Q: A phenylalanine, next in sequence to a tyrosine, lies at the heart of this site on an archaeal DUF59 domain-containing protein. The binder is a nanobody.

Target: MSTEQVDVREVQRQVSKVVDPEIGMPIVEMNLIDKLDIKGGEVDVEYHATTQYCPPVFALKISQDIRDGLMQVKGVNSVKVVVTGHYFADAINRQVNKPSTDQGAPPAEAPKQ

Starting nanobody: QVQLQESGGGLVQAGGSLRLSCTASGRTLSGYVVGWFRQAPGKDREFVAAIDLLIDLSDNAGSVKGRFTISRDNAKNTVYLQMNSLKPEDTAVYYCAAVDALRRGDYDDFDYWGQGTQVTVSS

This is the structural model for those sequences.
């Protein structure tokens, strides 16, 4: 049985692929990443929004892209993504960090129109 | 062109509850982010809660988390702020505001604002 350790360079590569969907620039080039911690198979990422008013759909997309990209890295078992500096930060963070059975759609229990 | 009108403010004892309403005219609020802000005398306006009606996502400021809940009634074109466990610190004029949920770029503020409703919490 091989022991897999998370490759820091591969983590950084995956994060560098994440773009701001409105601007199209990699978020690392926008200096938005505040924390990138790897502990065993757990990766914690924190980034800040450029403004509190950024459309929530775009901020949610960024957080989802970080999570999804990092979950593809060999050895990564869980990813926590935290956005700060946004009016919807707690809601976005709650949505992105849900257990996997709830992933893939807006909150399933939310009332529909 | 969206016009917003707040209602439901008033005087309440500490520990009590109020429900604020923000009703829109001119256009439906679907596709907008609607936020509640408050301003106490001598203080800067502060964010209270918001709901993105396009993606059905809502959030609160940390200072009111667990006490305030934002919700919607699409048929009435109205967003509500349920305020529970009120404290004297919650005394302020409460404003609702709206902005298109897909507005491009970095803006400093919401596009449409109501006139405000006074909430006064006595000890």
């Amino acid at each position: 049985m091989s022991t897999e350790q998370v490759d820091v360079r591969e983590v950084q590569r995956q994060v560098s692929k994440v773009v701001d969907p409105e601007i199209g620039m990699p978020i690392v080039e926008m200096n938005l990443i505040d924390k990138l911690d790897i502990k065993g198979g757990e990766v914690d990422v924190e980034y800040h929004a450029t403004t509190q008013y950024c459309p929530p759909v775009f901020a949610l997309k960024i957080s989802q892209d970080i999570r999804d990209g990092l979950m593809q890295v060999k050895g990564v078992n869980s990813v926590k993504v935290v956005v700060t500096g946004h009016y919807f930060a707690d809601a976005i963070n709650r949505q992105v960090n849900k257990p996997s059975t709830d992933q893939g759609a807006p909150p399933a229990e939310a009332p529909k129109q | 062109q969206v016009q917003l009108q707040e209602s439901g403010g008033g005087l309440v004892q500490a520990g009590g509850s109020l429900r604020l309403s923000c009703t829109a005219s001119g256009r439906t609020l679907s596709g907008y982010v609607v936020g509640w802000f408050r301003q106490a005398p001598g203080k800067d306006r502060e964010f209270v809660a918001a709901i993105d009606l396009l993606i059905d996502l809502s959030d609160n400021a940390g200072s009111v988390k667990g006490r305030f809940t934002i919700s919607r009634d699409n048929a009435k074109n109205t967003v509500y702020l349920q305020m529970n466990s009120l404290k004297p610190e919650d005394t302020a004029v409460y404003y609702c505001a709206a902005v298109d949920a897909l507005r491009r770029g970095d803006y400093d503020d919401f596009d449409y604002w109501g006139q405000g409703t006074q909430v006064t919490v006595s000890s």

How do they meet?

A: The nanobody's CDR2 loop gathers around that target residue, Phe88, while its framework covers Tyr87 and CDR3 reaches Tyr53 and Glu22. Numbering is sequential along each chain, not by an antibody scheme. All structures and changes in binding here are computed, not measured.

Q: The nanobody's Tyr107, in CDR3, only grazes target Thr51 and Tyr53. Is Tyr107→Ser likely to reinforce the interaction?

A: Yes, reinforcement is predicted, and it is kept. Serine grazes the same pair, but binder Ala101 and Asp108 gain hydrogen bonds to target Tyr53 and Gln52. Shedding an underused ring may let the loop settle.

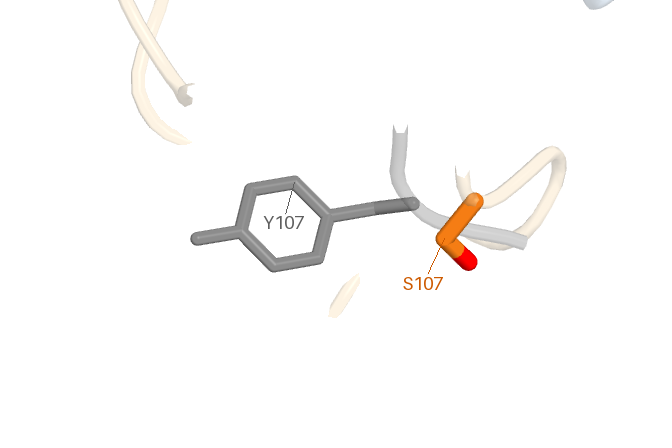
Tyr107→Ser, with no target residue near enough to draw; close-ups show old side chains gray, new ones orange and target residues blue. Only one of the repeated predictions is pictured each time, with dashes for its possible hydrogen bonds; the discussion ignores those that don't recur across predictions.

Q: Ser58 in CDR2 brushes target Phe88, Ala91 and Arg94, and Ser107 remains peripheral. Is the Ser58→Leu + Ser107→Ala variant worse at binding than the best design so far?

A: Yes, it is predicted to be worse. Leu58 reaches Ala110 in the target's tail and Ala107 adds nothing, while binder Asp59 loses a hydrogen bond to target Ala89. Neither substitution can be blamed alone.

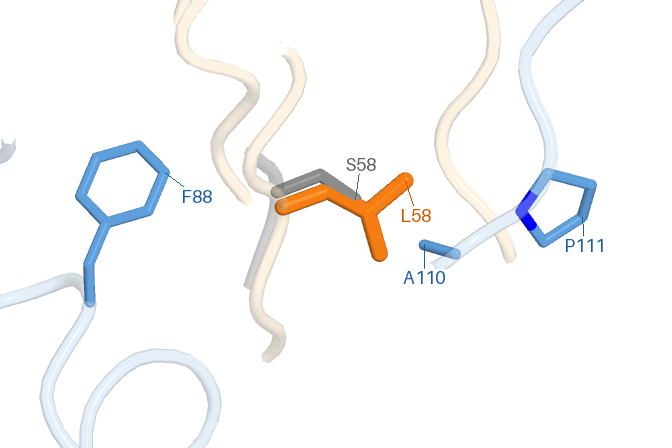
Ser58→Leu, with target Phe88, Ala110 and Pro111.

Q: Asp108 in CDR3 hydrogen-bonds to the backbone of target Gln52. Should I expect Asp108→Ile to boost binding?

A: No, expect a decline. Isoleucine only skims target Tyr53, and binder Ala101 loses its hydrogen bond too. A hydrocarbon side chain probably cannot replace the polar link.

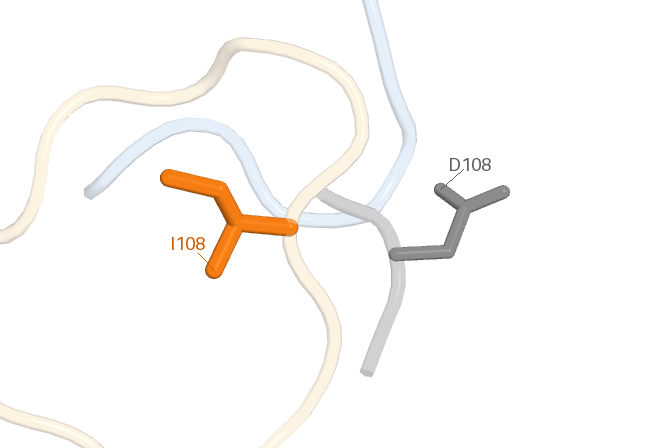
Asp108→Ile, with the old binder laid onto the new pose and no target residue close enough to show.

Q: Asp59 in CDR2 lies against target Phe88 and hydrogen-bonds to the backbone of Ala89, Asp90 and Ala91, despite Asp90's like charge. With Asp59→Tyr, which way would binding move?

A: Sharply downward, most likely, and no reliable pose emerges. Aspartate seems to cap the start of a target helix by accepting bonds from its exposed backbone amides, which a bulky ring would struggle to do.

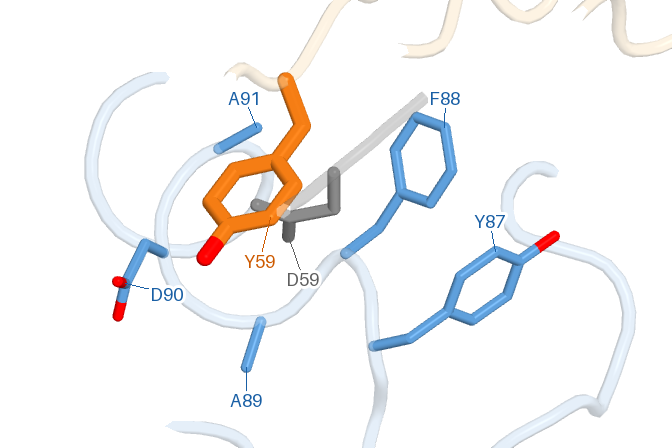
Asp59→Tyr, with target Tyr87 through Ala91.

Q: The backbone of Ala101 in CDR3 hydrogen-bonds to target Tyr53. Could Ala101→Leu cost the binder some grip?

A: Yes, the predicted grip loosens. Leucine presses on target Tyr53 and Pro55, but binder Val33 and Val99 leave Tyr53, and Arg104 stops packing on target Glu22. The added bulk may displace its neighbours.

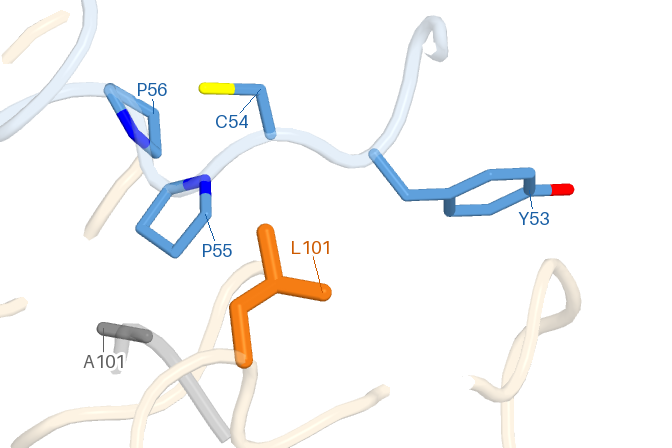
Ala101→Leu, with target Tyr53 through Pro56.

Q: Leu57 in CDR2 rests on target Phe88 and Ala91. Is Leu57→Val likely to strengthen the interaction?

A: No, it is likely to be badly undermined, with no dependable pose. Valine is shorter and branches nearer the backbone, so it probably cannot fill the same hydrophobic space.

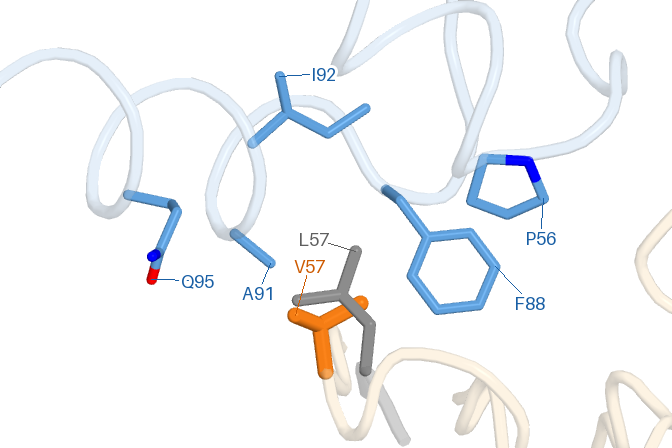
Leu57→Val, with target Pro56, Phe88, Ala91, Ile92 and Gln95.

Q: Val33 in CDR1 contacts target Tyr53, Pro56 and Phe88, and Val99 in CDR3 contacts Tyr53. Does Val33→Ile + Val99→Leu bind worse than the best design so far?

A: Yes, the prediction is worse. Ile33 keeps Pro56 and Phe88, but both positions lose Tyr53, and binder Phe37 leaves target Tyr87. Crowding is plausible, from either substitution or both.

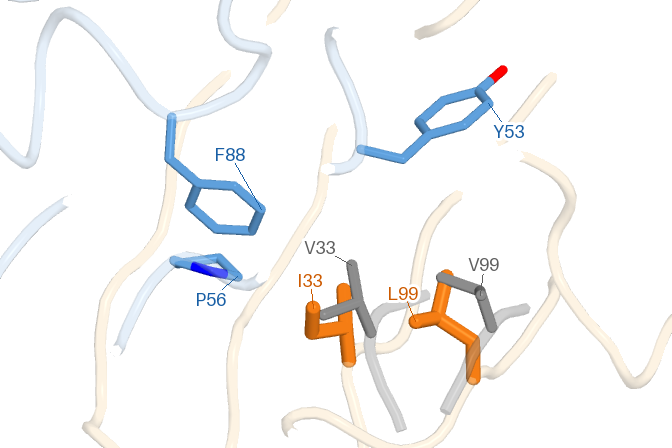
Val33→Ile + Val99→Leu, with target Tyr53, Pro56 and Phe88.

Q: Asp109 in CDR3 has no lasting target contact. Should I expect a boost from Asp109→Gly?

A: Yes, a boost is likely, and it is carried forward. Glycine hardly meets target Tyr53, but the pose shifts. Binder Val33 and Val99 release Tyr53, while Arg104 gains a salt bridge to target Glu22, a hydrogen bond to Thr51 and contact with Cys54. Glycine's flexibility may permit this rearrangement.

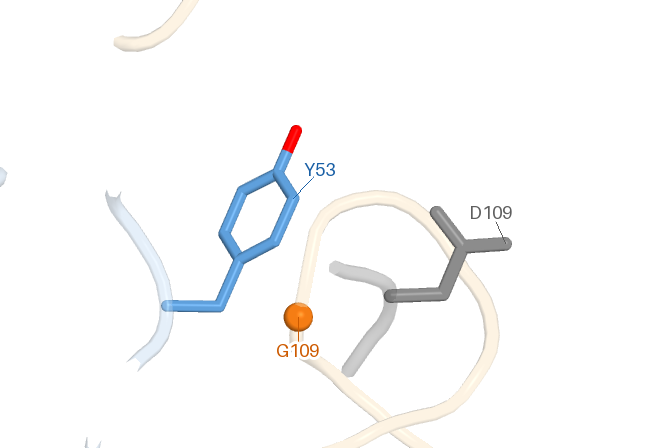
Asp109→Gly, with target Tyr53 and the old binder laid onto the new pose.

Q: Besides that salt bridge, Arg104 in CDR3 now hydrogen-bonds to target Thr50 and Thr51 and lies against Cys54 and Pro55. Where would Arg104→Phe take binding?

A: Downward, most likely. The ring moves onto target Tyr53, Pro56, Tyr87 and Phe88, but this packing apparently cannot repay the lost charge pairing and hydrogen bonds.

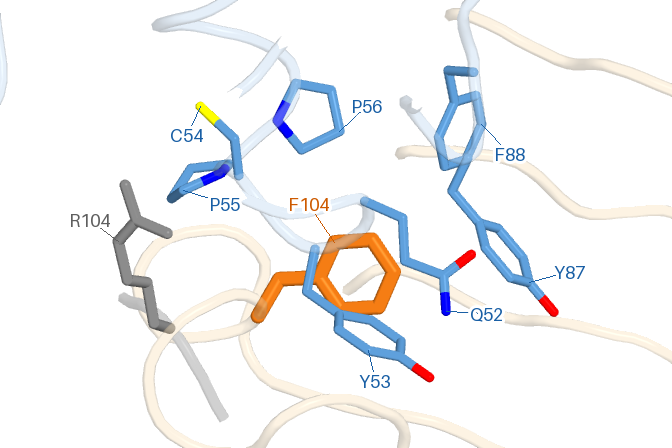
Arg104→Phe, with target Gln52 through Pro56, Tyr87 and Phe88.

Q: In CDR3, Asp106 makes no steady contact, and Asp108's backbone now hydrogen-bonds to target Tyr87. Could Asp106→Gly + Asp108→Ser loosen the grip?

A: No, the modelled grip tightens, and both are kept. Gly106 stays clear and Ser108 brushes target Tyr53. Binder Val33 and Ala50 gain target Tyr87, as Phe37 switches from Tyr87 to Tyr53. A smaller, less acidic loop may seat better, though the credit cannot be divided.

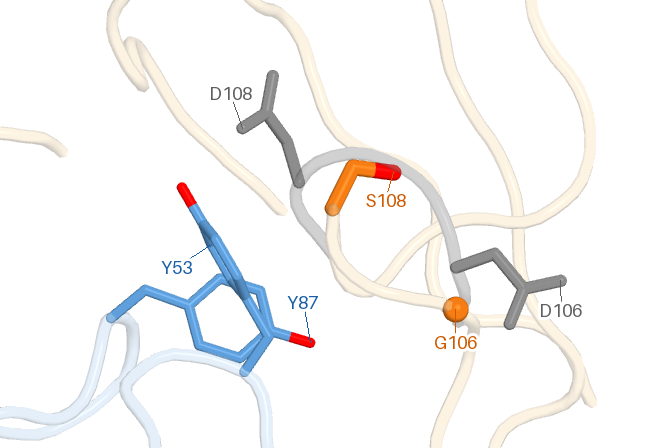
Asp106→Gly + Asp108→Ser, with target Tyr53 and Tyr87.

Q: Also in CDR3, Leu102 skims target Pro55, Val57 and Phe58, while Phe110 sits against Tyr53 and Tyr87. Is Leu102→Ile + Phe110→Tyr likely to reinforce the interaction?

A: No, it is likely undermined. Ile102 meets target Ala110, and Tyr110 retains only Tyr53. Binder Val33 and Ala50 lose Tyr87 as Phe37 returns to it. Either substitution could be disturbing this aromatic cluster.

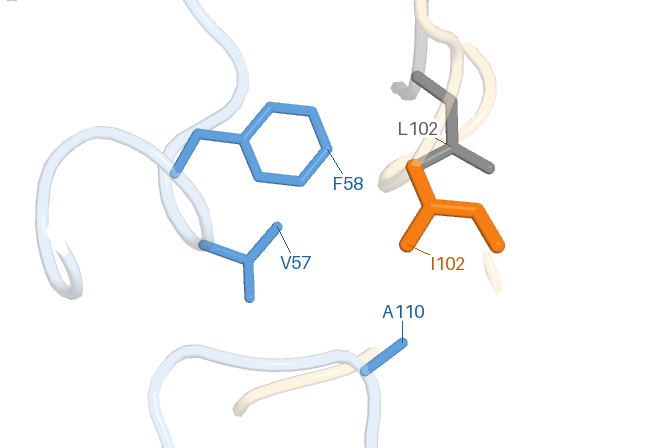
Leu102→Ile, with target Val57, Phe58 and Ala110.

Q: Val33 now touches target Pro56, Tyr87 and Phe88. Is the Val33→Thr variant a poorer binder than the best design so far?

A: Yes, it is computed to be poorer. Threonine holds only Phe88, and binder Phe37 and Phe110 lose target Tyr53. Its shape resembles valine's, but its hydroxyl probably suits these nonpolar surroundings badly.

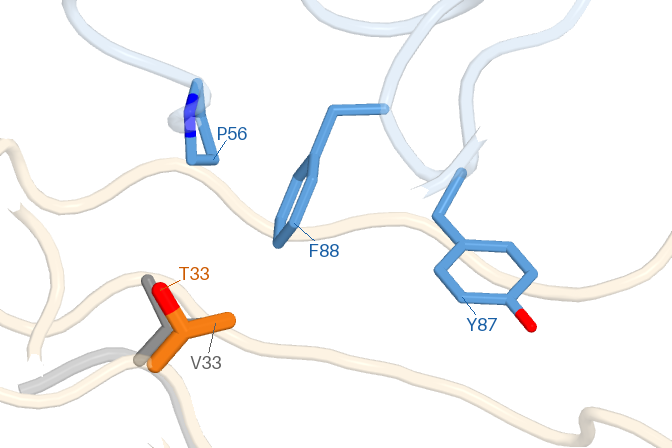
Val33→Thr, with target Pro56, Tyr87 and Phe88.

Q: Gly31 in CDR1 has no steady contact with the target. Should I expect Gly31→Asp to help binding?

A: No, expect little change, and glycine stays. Aspartate makes no lasting contact either, so the position seems to lie outside the interface.

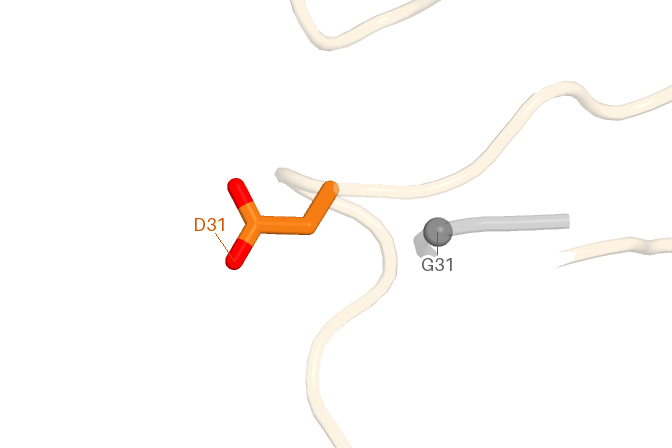
Gly31→Asp, with no target residue within drawing range.

Q: Ile51 in CDR2 only just reaches target Phe88. Which way would binding go with Ile51→Pro?

A: Far downward, most likely, with no trustworthy pose. So light a contact does not explain that. Proline lacks a backbone amide hydrogen and may distort the strand that positions binder Ala50 and Asp52 against Phe88.

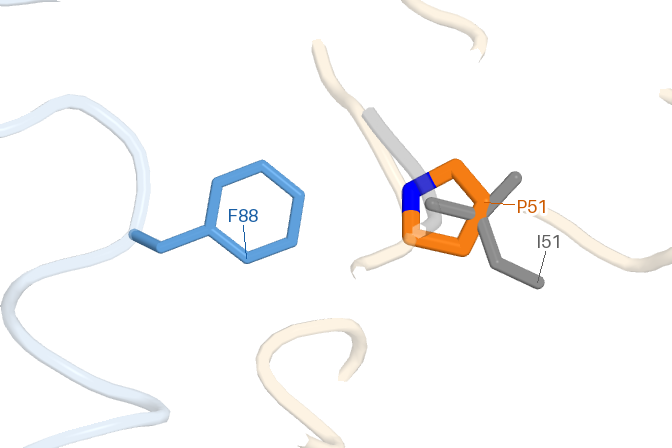
Ile51→Pro, with target Phe88 and the variant laid onto the earlier design's pose.

Q: Ser58 still brushes target Phe88, Ala91 and Arg94, and Val99 is now out of steady contact. Could Ser58→Met + Val99→Ile cost some grip?

A: No, the predicted grip stays about as before, and the pair is not adopted. Met58 brushes the same residues and Ile99 stays clear. Binder Gly105 gains a backbone hydrogen bond to target Tyr53, without evident benefit.

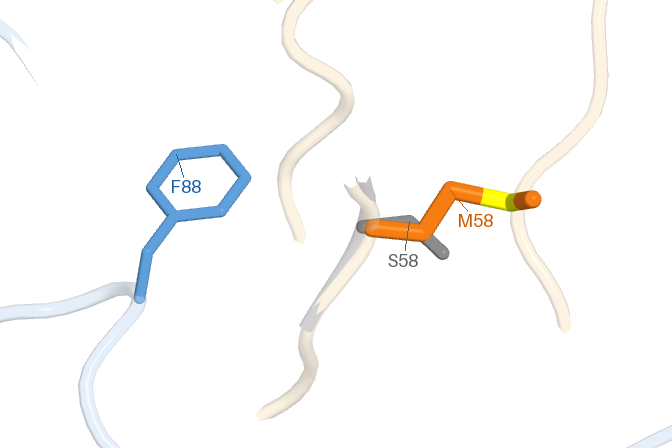
Ser58→Met, with target Phe88.

Q: Gly109 lightly touches target Tyr53. Is Gly109→Ile likely to reinforce the interaction?

A: No, it is likely weakened. Isoleucine finds no stable contact, binder Arg104 loses its salt bridge to target Glu22, and Phe110 leaves Tyr53. With glycine ahead of both aspartate and isoleucine, the loop probably needs room or flexibility here.

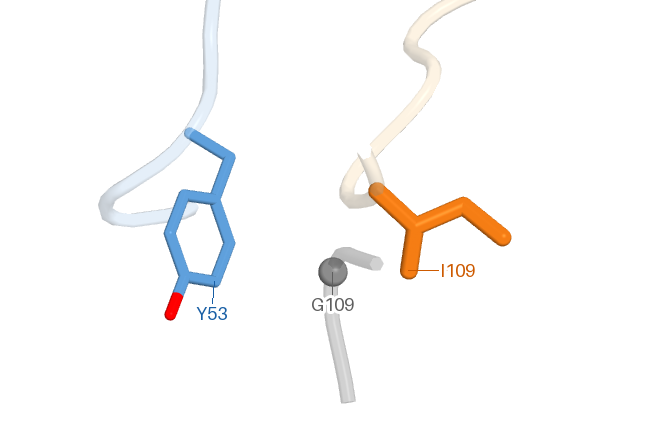
Gly109→Ile, with target Tyr53.

Q: Which design comes out best overall?

A: The one carrying Asp106→Gly + Tyr107→Ser + Asp108→Ser + Asp109→Gly. It is predicted to bind far better than the start, with a confidently modelled interface.

Its sequence: QVQLQESGGGLVQAGGSLRLSCTASGRTLSGYVVGWFRQAPGKDREFVAAIDLLIDLSDNAGSVKGRFTISRDNAKNTVYLQMNSLKPEDTAVYYCAAVDALRRGGSSGFDYWGQGTQVTVSS

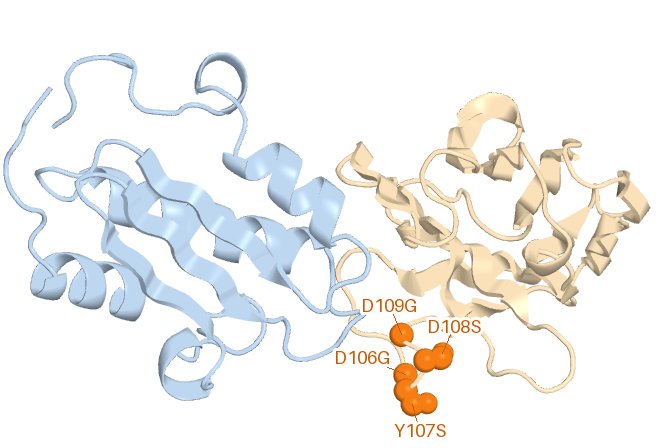
The final complex, with the target pale blue, the binder pale orange and side chains that differ from the start as orange spheres.

Q: What does this target want from a binder?

A: The predictions favor close nonpolar packing around the target's Pro56, Tyr87, Phe88 and Tyr53. The binder supplies valine at 33, leucine at 57 and phenylalanine at 110, supported by Phe37, Phe47, Ala50 and Ile55, which no candidate varies. Polar anchors flank this patch: binder Asp59 bonds to the backbone of target Asp90 and Ala91, Lys65 pairs with Asp90, and Arg104 pairs with Glu22.

They also favor glycine and serine across binder positions 106 to 109, seemingly because small residues let others make the contacts. They argue against aromatic replacements for Asp59 or Arg104, a shorter side chain at 57, a polar one at 33, proline at 51, and bulky hydrophobic residues at 101, 108 or 109.